Researcher: The target is a serine hydrolase: MKQTIAMKQAAFEELMREHGFQYLGATTYDGSFIYQRTWHRTGEVAFYGPMESTYKIMAHISYGVPIIQLFEDGRALGTRDYSSPKRAINAIREILRCAGYEL

The starting minibinder is: MTEEVLAQLEERLEELEELYEELKKANKDTIDTTLMKFQIKKSQHEKLVDFASKHSDDPEAVKAFEKAAEKVEELALKVYEAAR

Co-folded model of the target and the binder:
Amino acid sequence: MKQTIAMKQAAFEELMREHGFQYLGATTYDGSFIYQRTWHRTGEVAFYGPMESTYKIMAHISYGVPIIQLFEDGRALGTRDYSSPKRAINAIREILRCAGYEL
Amino acid sequence: MTEEVLAQLEERLEELEELYEELKKANKDTIDTTLMKFQIKKSQHEKLVDFASKHSDDPEAVKAFEKAAEKVEELALKVYEAAR
Repeated sequence: MKQTIAMKQAAFEELMREHGFQYLGATTYDGSFIYQRTWHRTGEVAFYGPMESTYKIMAHISYGVPIIQLFEDGRALGTRDYSSPKRAINAIREILRCAGYEL
Repeated sequence: MTEEVLAQLEERLEELEELYEELKKANKDTIDTTLMKFQIKKSQHEKLVDFASKHSDDPEAVKAFEKAAEKVEELALKVYEAAR
């Protein structure tokens, strides 16, 4: 069963709210809502002192296509699109687990 | 200690090698996620090398840390080529 653009948008926005993403604003080019969430922790290597990483995901959906940007300490690590909101949230979960966080 | 750092760097290299193997098995639904995971782990390895090198007063240790970084860069070329 295929989802329409409107169904994908509603599913995406529900998933953003469900997983604690914060509404940030709308894009200027199509008015789509941008969501953001940040994760931070101190120290993987205590031998040489604390090492810190802050991970941020900015996400929106454009014409039914979820788009995810990953940042580490303010540096963009990549932007990827996904075929559905469910696939996007599953990917976010995997990415965050890799960075040491649970969604 | 230098040996403890080198062991951590080797363990992280093994994680990166596992991600390369995962990438070779990836399909178009999972390849982008695998690449992002690789970038995260590579960045963490780079941070450890940078931190260890800046806080070591042993030139041979620094050379060993930088050689570990070269191994990761060689792997990254394979990863990016395979993902193209």

Modeller: None of these binders has been made or tested, so all structures and binding effects are predictions.

Researcher: What does Gln44 to Arg do in the binder?

Modeller: The predicted effect is neutral. Arginine keeps the hydrogen bond to target Tyr55 and adds bonds to the target backbone at Cys98 and Ala99. But it sits near the like charge of target Arg41, and binder Lys41 and Lys47 lose backbone hydrogen bonds, so gains and losses may cancel. The starting design remains our baseline, the best so far.

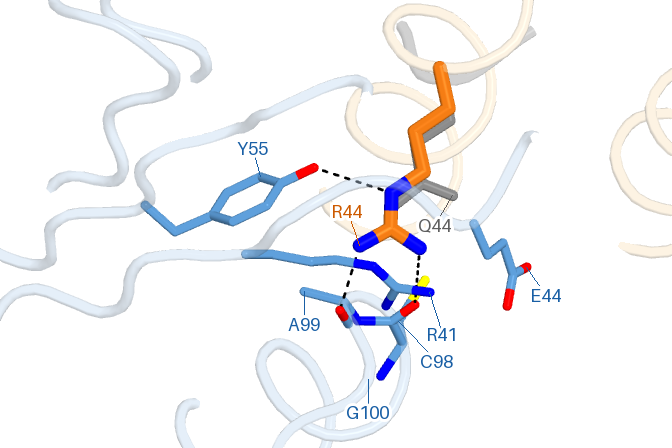
Gln44 to Arg near target Arg41, Tyr55, Cys98 and Ala99, with the old side chain gray, the new one orange and target residues blue. The close-ups each come from a single predicted structure, whose polar contacts are dashed; the discussion ignores those that don't recur across predictions.

Researcher: What about Glu4 to Gly, Asp29 to Ser, Lys37 to Ile and Phe51 to Ile together?

Modeller: That mutant is predicted to destabilize the complex. Binder positions 29 and 37, on the second helix, give up salt bridges to target Arg87 and Glu94. Both isoleucines find hydrophobic contacts, which apparently cannot compensate, though no single mutation can be blamed.

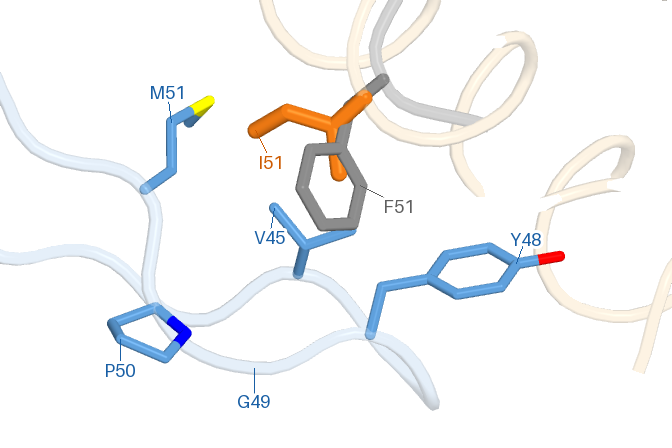
Phe51 to Ile beside target Val45, Tyr48 and Met51.

Researcher: And Phe65 to Tyr, on the third helix?

Modeller: Affinity is expected to stay about the same. The phenylalanine only grazes target Tyr48, and tyrosine makes no lasting contact, so little seems to be at stake.

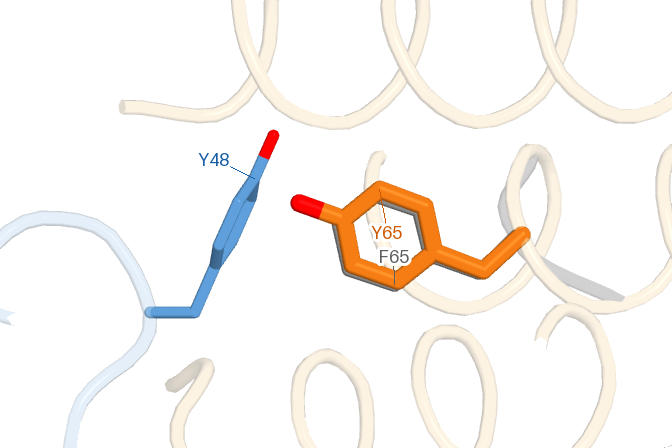
Phe65 to Tyr near target Tyr48.

Researcher: Suppose we combine Asp32 to His, Lys41 to Met, Lys47 to Tyr and His55 to Glu.

Modeller: The predicted effect is strongly negative. The mutant cannot be placed reliably on the target, so its contacts are unknown. In the baseline, binder Asp32 pairs with target Arg80, and binder Lys47 with target Glu72 and Asp73. Removing both charges is a plausible cause.

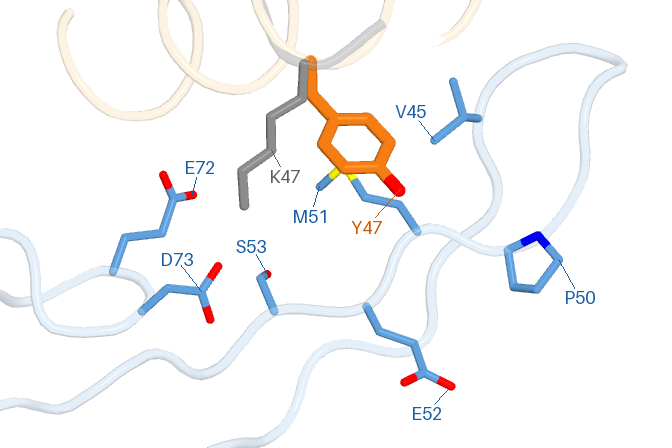
Lys47 to Tyr with target Ser53, Glu72 and Asp73.

Researcher: How do Ser43 to Leu and Glu46 to Asp fare?

Modeller: They are expected to reduce affinity. Leucine replaces serine's hydrogen bond to target Glu72 with a nonpolar contact, probably a poor match for a carboxylate. The shorter aspartate also loses a faint contact with target Arg75.

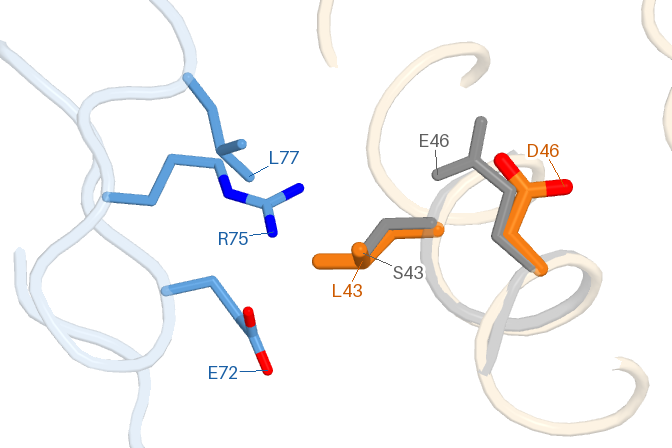
Ser43 to Leu and Glu46 to Asp near target Glu72 and Arg75.

Researcher: What happens with Thr33 to Trp?

Modeller: It is predicted to destabilize the complex. Tryptophan still rests against target Ala91 and Glu94, but loses threonine's hydrogen bond to target Tyr82. Binder Asp29 and Asp32 lose their salt bridges too, suggesting that the bulky ring disturbs this end of the helix.

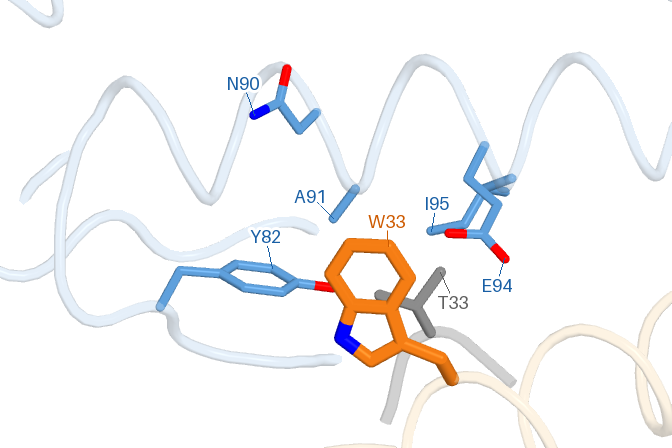
Thr33 to Trp among target Tyr82, Ala91 and Glu94.

Researcher: And Thr33 to Lys?

Modeller: The predicted effect is negative as well. Lysine gains a salt bridge to target Glu94 but gives up the contacts with target Tyr82 and Ala91. Both replacements suggest that a small hydroxyl-bearing residue suits this spot.

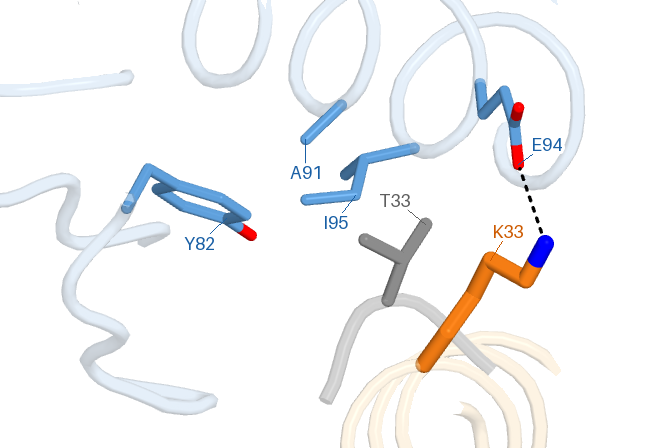
Thr33 to Lys among target Tyr82, Ala91 and Glu94.

Researcher: What does Gln44 to Trp do?

Modeller: It is predicted to stabilize the complex and becomes the baseline. The hydrogen bond to target Tyr55 goes, but the ring lies across target Arg41, Gly43 and Met51. Binder Gln8, on the first helix, also gains hydrogen bonds to the target backbone at Glu44 and Ala46. Covering this surface seems worth more than the lost bond.

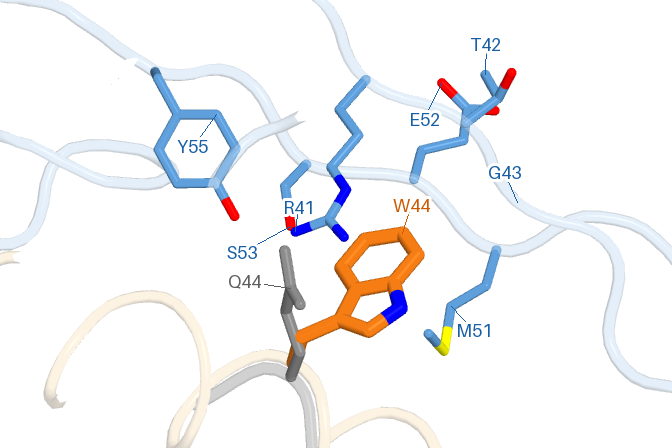
Gln44 to Trp against target Arg41, Gly43 and Met51.

Researcher: From there, what about Gln8 to Ile, Trp44 to Asp, Phe51 to Met and His55 to Met?

Modeller: Affinity is expected to fall sharply. Aspartate pairs with target Arg41, but loses the ring's packing and approaches the like charge of target Glu72. Isoleucine cannot make Gln8's hydrogen bonds, and the binder's new Met51 keeps only target Tyr48 from the patch phenylalanine covered. These losses probably add up.

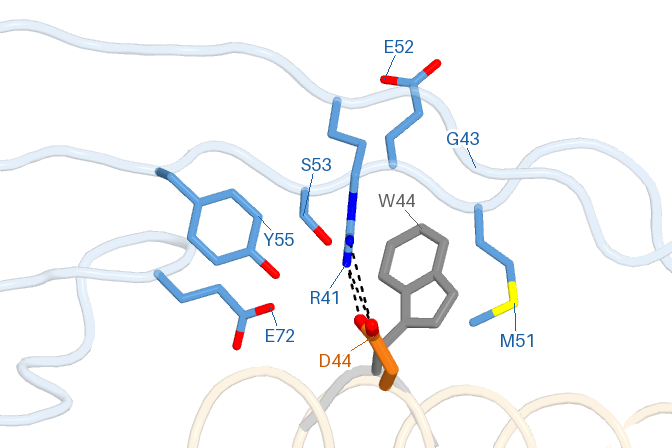
Trp44 to Asp near target Arg41 and Glu72.

Researcher: And Glu4 to Ala alone?

Modeller: Essentially no change in affinity is predicted. Glutamate leans against target Phe47, whereas alanine just brushes that loop, so the contact appears dispensable. The baseline keeps Glu4.

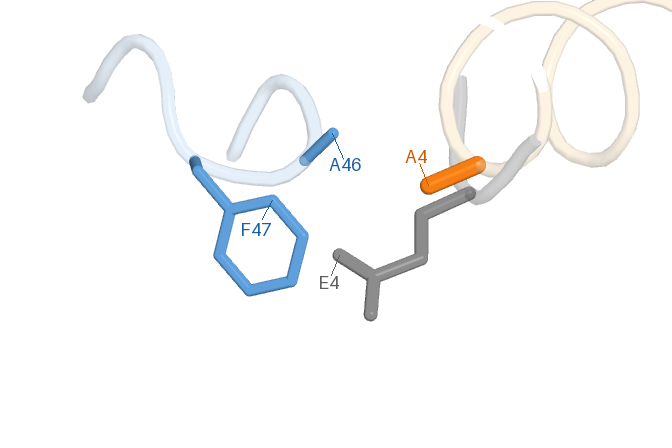
Glu4 to Ala beside target Ala46 and Phe47.

Researcher: What about Thr33 to Leu, Met36 to Ser, Ile40 to Gln and Leu48 to Tyr?

Modeller: This mutant is predicted to destabilize the complex. Binder Met36 and Ile40 fill a largely hydrophobic patch around target Leu70 and Ile95. Serine loses most of methionine's contacts, and glutamine brings a polar group there, albeit one that bonds to the target backbone. The bond from binder position 33 to target Tyr82 also disappears, so several causes are plausible.

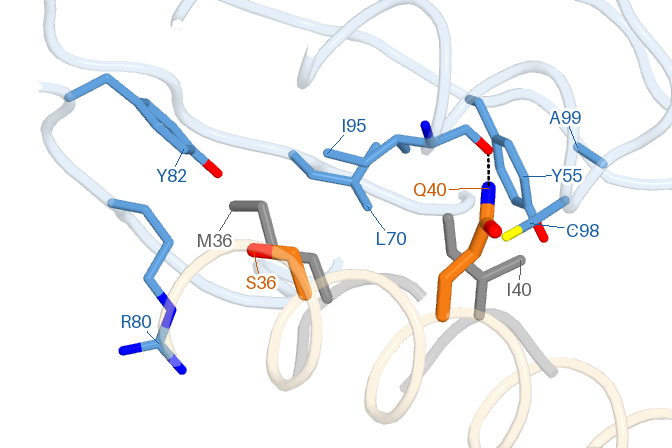
Ile40 to Gln and Met36 to Ser near target Tyr55, Leu70 and Ile95.

Researcher: How does Met36 to Phe do alongside His55 to Arg?

Modeller: The predicted effect is positive, and both carry forward. Phenylalanine retains methionine's contacts and also reaches target Ile68 and Tyr82, while arginine lies against target Tyr48 as histidine did. Fuller hydrophobic packing is the likelier explanation, though neither mutation appears alone.

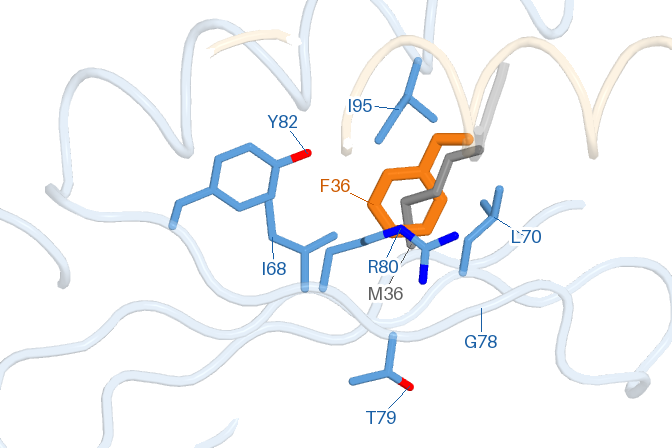
Met36 to Phe among target Ile68, Leu70, Tyr82 and Ile95.

Researcher: What if we now change Trp44 to Gln?

Modeller: That is expected to reduce affinity. The hydrogen bond to target Tyr55 returns, but the packing against target Arg41, Thr42, Gly43 and Met51 vanishes. This supports the value of tryptophan in a second background.

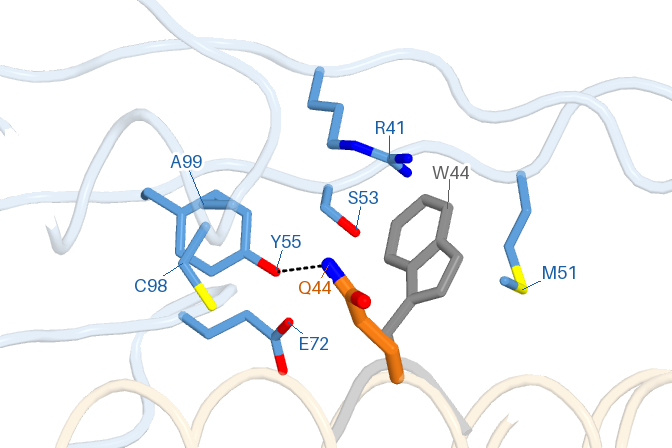
Trp44 to Gln near target Arg41, Met51 and Tyr55.

Researcher: And Glu4 to Ala with Leu48 to Ile?

Modeller: The pair is predicted to stabilize the complex, giving a new baseline. Isoleucine touches target Val45 and Met51 just as leucine did, and binder Gln8 gains contact with that valine. Ala4 was neutral earlier, which points toward Ile48, but the contacts do little to explain the gain.

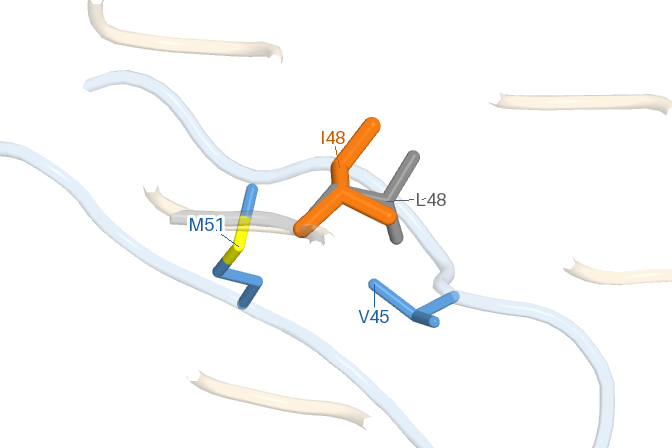
Leu48 to Ile against target Val45 and Met51.

Researcher: What comes of Ala4 to Trp, Gln8 to Ala, Trp44 to Val and Phe51 to Val?

Modeller: A large drop in affinity is expected. Alanine loses Gln8's bonds to the target backbone, Val44 scarcely reaches the surface tryptophan covered, and Val51 loses target Tyr48, Gly49 and Pro50. The binder's new Trp4 hardly engages the target. Shrinking both aromatics probably leaves this region poorly covered.

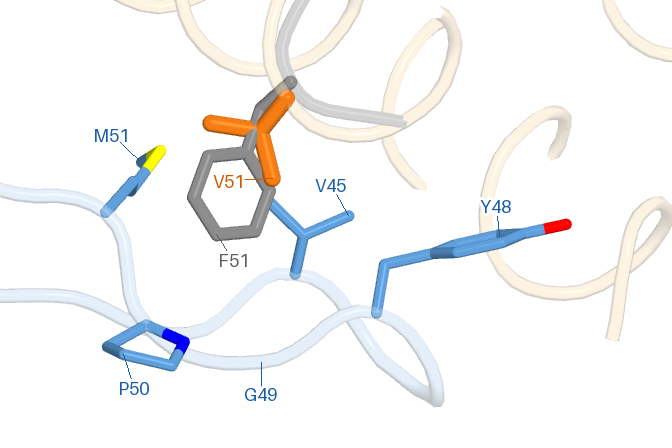
Phe51 to Val beside target Val45, Tyr48, Pro50 and Met51.

Researcher: What about Asn27 to Asp, Ile31 to Met, Asp32 to Asn and Gln39 to Glu?

Modeller: This mutant is expected to enhance affinity and becomes the baseline. Asp27, in the loop before the binder's second helix, gains a salt bridge to target Arg87. Asn32 gives up the bridge to target Arg80, but replaces a like-charge encounter with target Asp81 with a hydrogen bond to its backbone. Binder Asp29 also gains bonds to target Ser83. Met31 and Glu39 make little or no contact, so better charge matching may explain the joint gain.

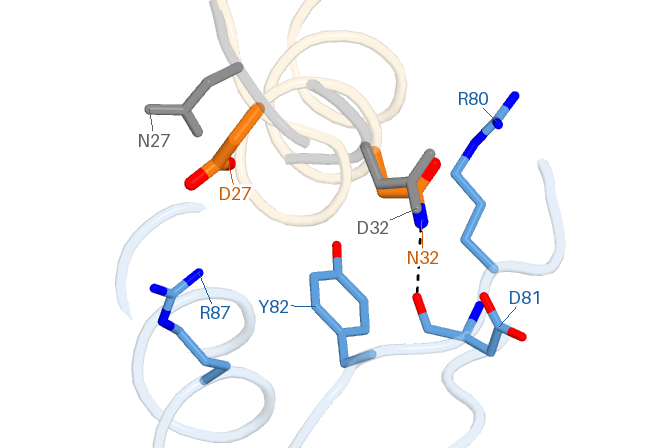
Asp32 to Asn and Asn27 to Asp near target Arg80, Asp81 and Arg87.

Researcher: How about Glu39 to Gln with Trp44 to Phe?

Modeller: The predicted effect is negative. Glutamine gains hydrogen bonds to target Arg80 and the backbone of target Leu77. However, the smaller ring misses target Thr42, and binder Ile40, Ile48 and Phe51 lose some contacts. Looser packing may outweigh the new bonds.

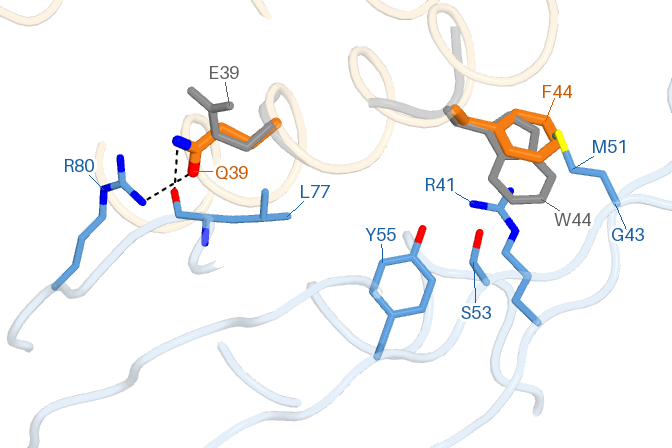
Trp44 to Phe and Glu39 to Gln with target Arg41, Met51, Leu77 and Arg80.

Researcher: And Asp27 to Leu with Lys37 to Ala?

Modeller: Together they are predicted to destabilize the complex. They remove salt bridges to target Arg87 and Glu94, and the binder's first helix loses contacts too. A new bridge from binder Glu46 to target Arg75 apparently does not make up for this.

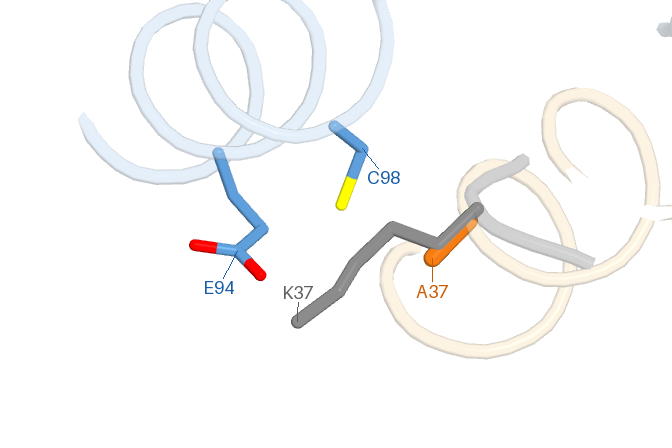
Lys37 to Ala near target Glu94 and Cys98.

Researcher: What about Ala4 to Leu, Asn32 to Phe, Ile40 to Leu and Ser56 to Ala?

Modeller: They are expected to reduce affinity. Phenylalanine cannot make Asn32's hydrogen bond to target Asp81, and binder Lys47 loses its bond to the backbone of target Glu52. Leu40 keeps isoleucine's contacts and adds target Leu77, while binder positions 4 and 56 change little. The lost bonds are a possible explanation.

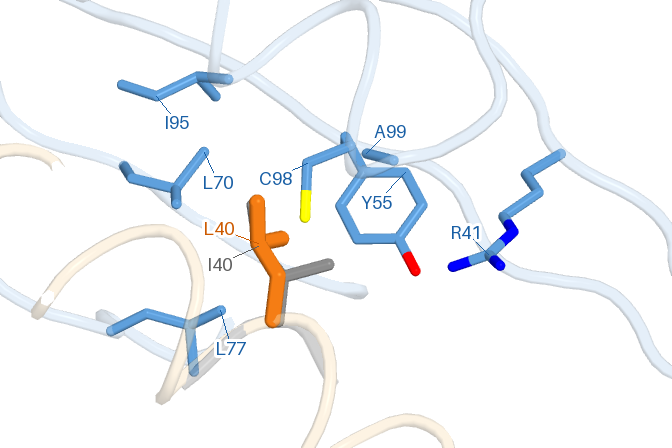
Ile40 to Leu among target Tyr55, Leu70, Leu77 and Ile95.

Researcher: Which design is best overall?

Modeller: It is the baseline carrying Ala4, Asp27, Met31, Asn32, Phe36, Glu39, Trp44, Ile48 and Arg55. Its interface is modelled with confidence, and it is predicted to bind far better than the starting design.

Its sequence is: MTEAVLAQLEERLEELEELYEELKKADKDTMNTTLFKFEIKKSWHEKIVDFASKRSDDPEAVKAFEKAAEKVEELALKVYEAAR

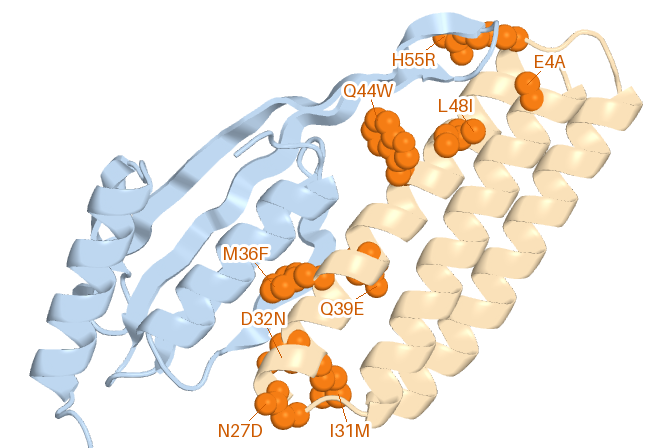
The final complex, with the target pale blue, the binder pale orange and side chains that differ from the start as orange spheres.

Researcher: So what does this target want from a binder?

Modeller: The predictions favor a hydrophobic face along the binder's second helix. Phe36 and Ile40 fill the patch around target Leu70 and Ile95, while Ile48 and Phe51 cover target Val45 and Met51. Tryptophan at binder position 44, spanning target Arg41, Gly43 and Met51, has the clearest individual support.

Around that face, they favor matched polar partners. Binder Thr33 bonds to target Tyr82, Ser43 to target Glu72, and Gln8 and Asn32 to the target backbone. Acidic residues at binder positions 27 and 29 meet target Arg87, and lysines at 37 and 47 meet target Glu94 and the Glu72 and Asp73 pair.

They argue against long or bulky residues at binder position 33, shrinking the aromatics, and swapping those polar partners for nonpolar ones, although much of this evidence comes from combined mutations.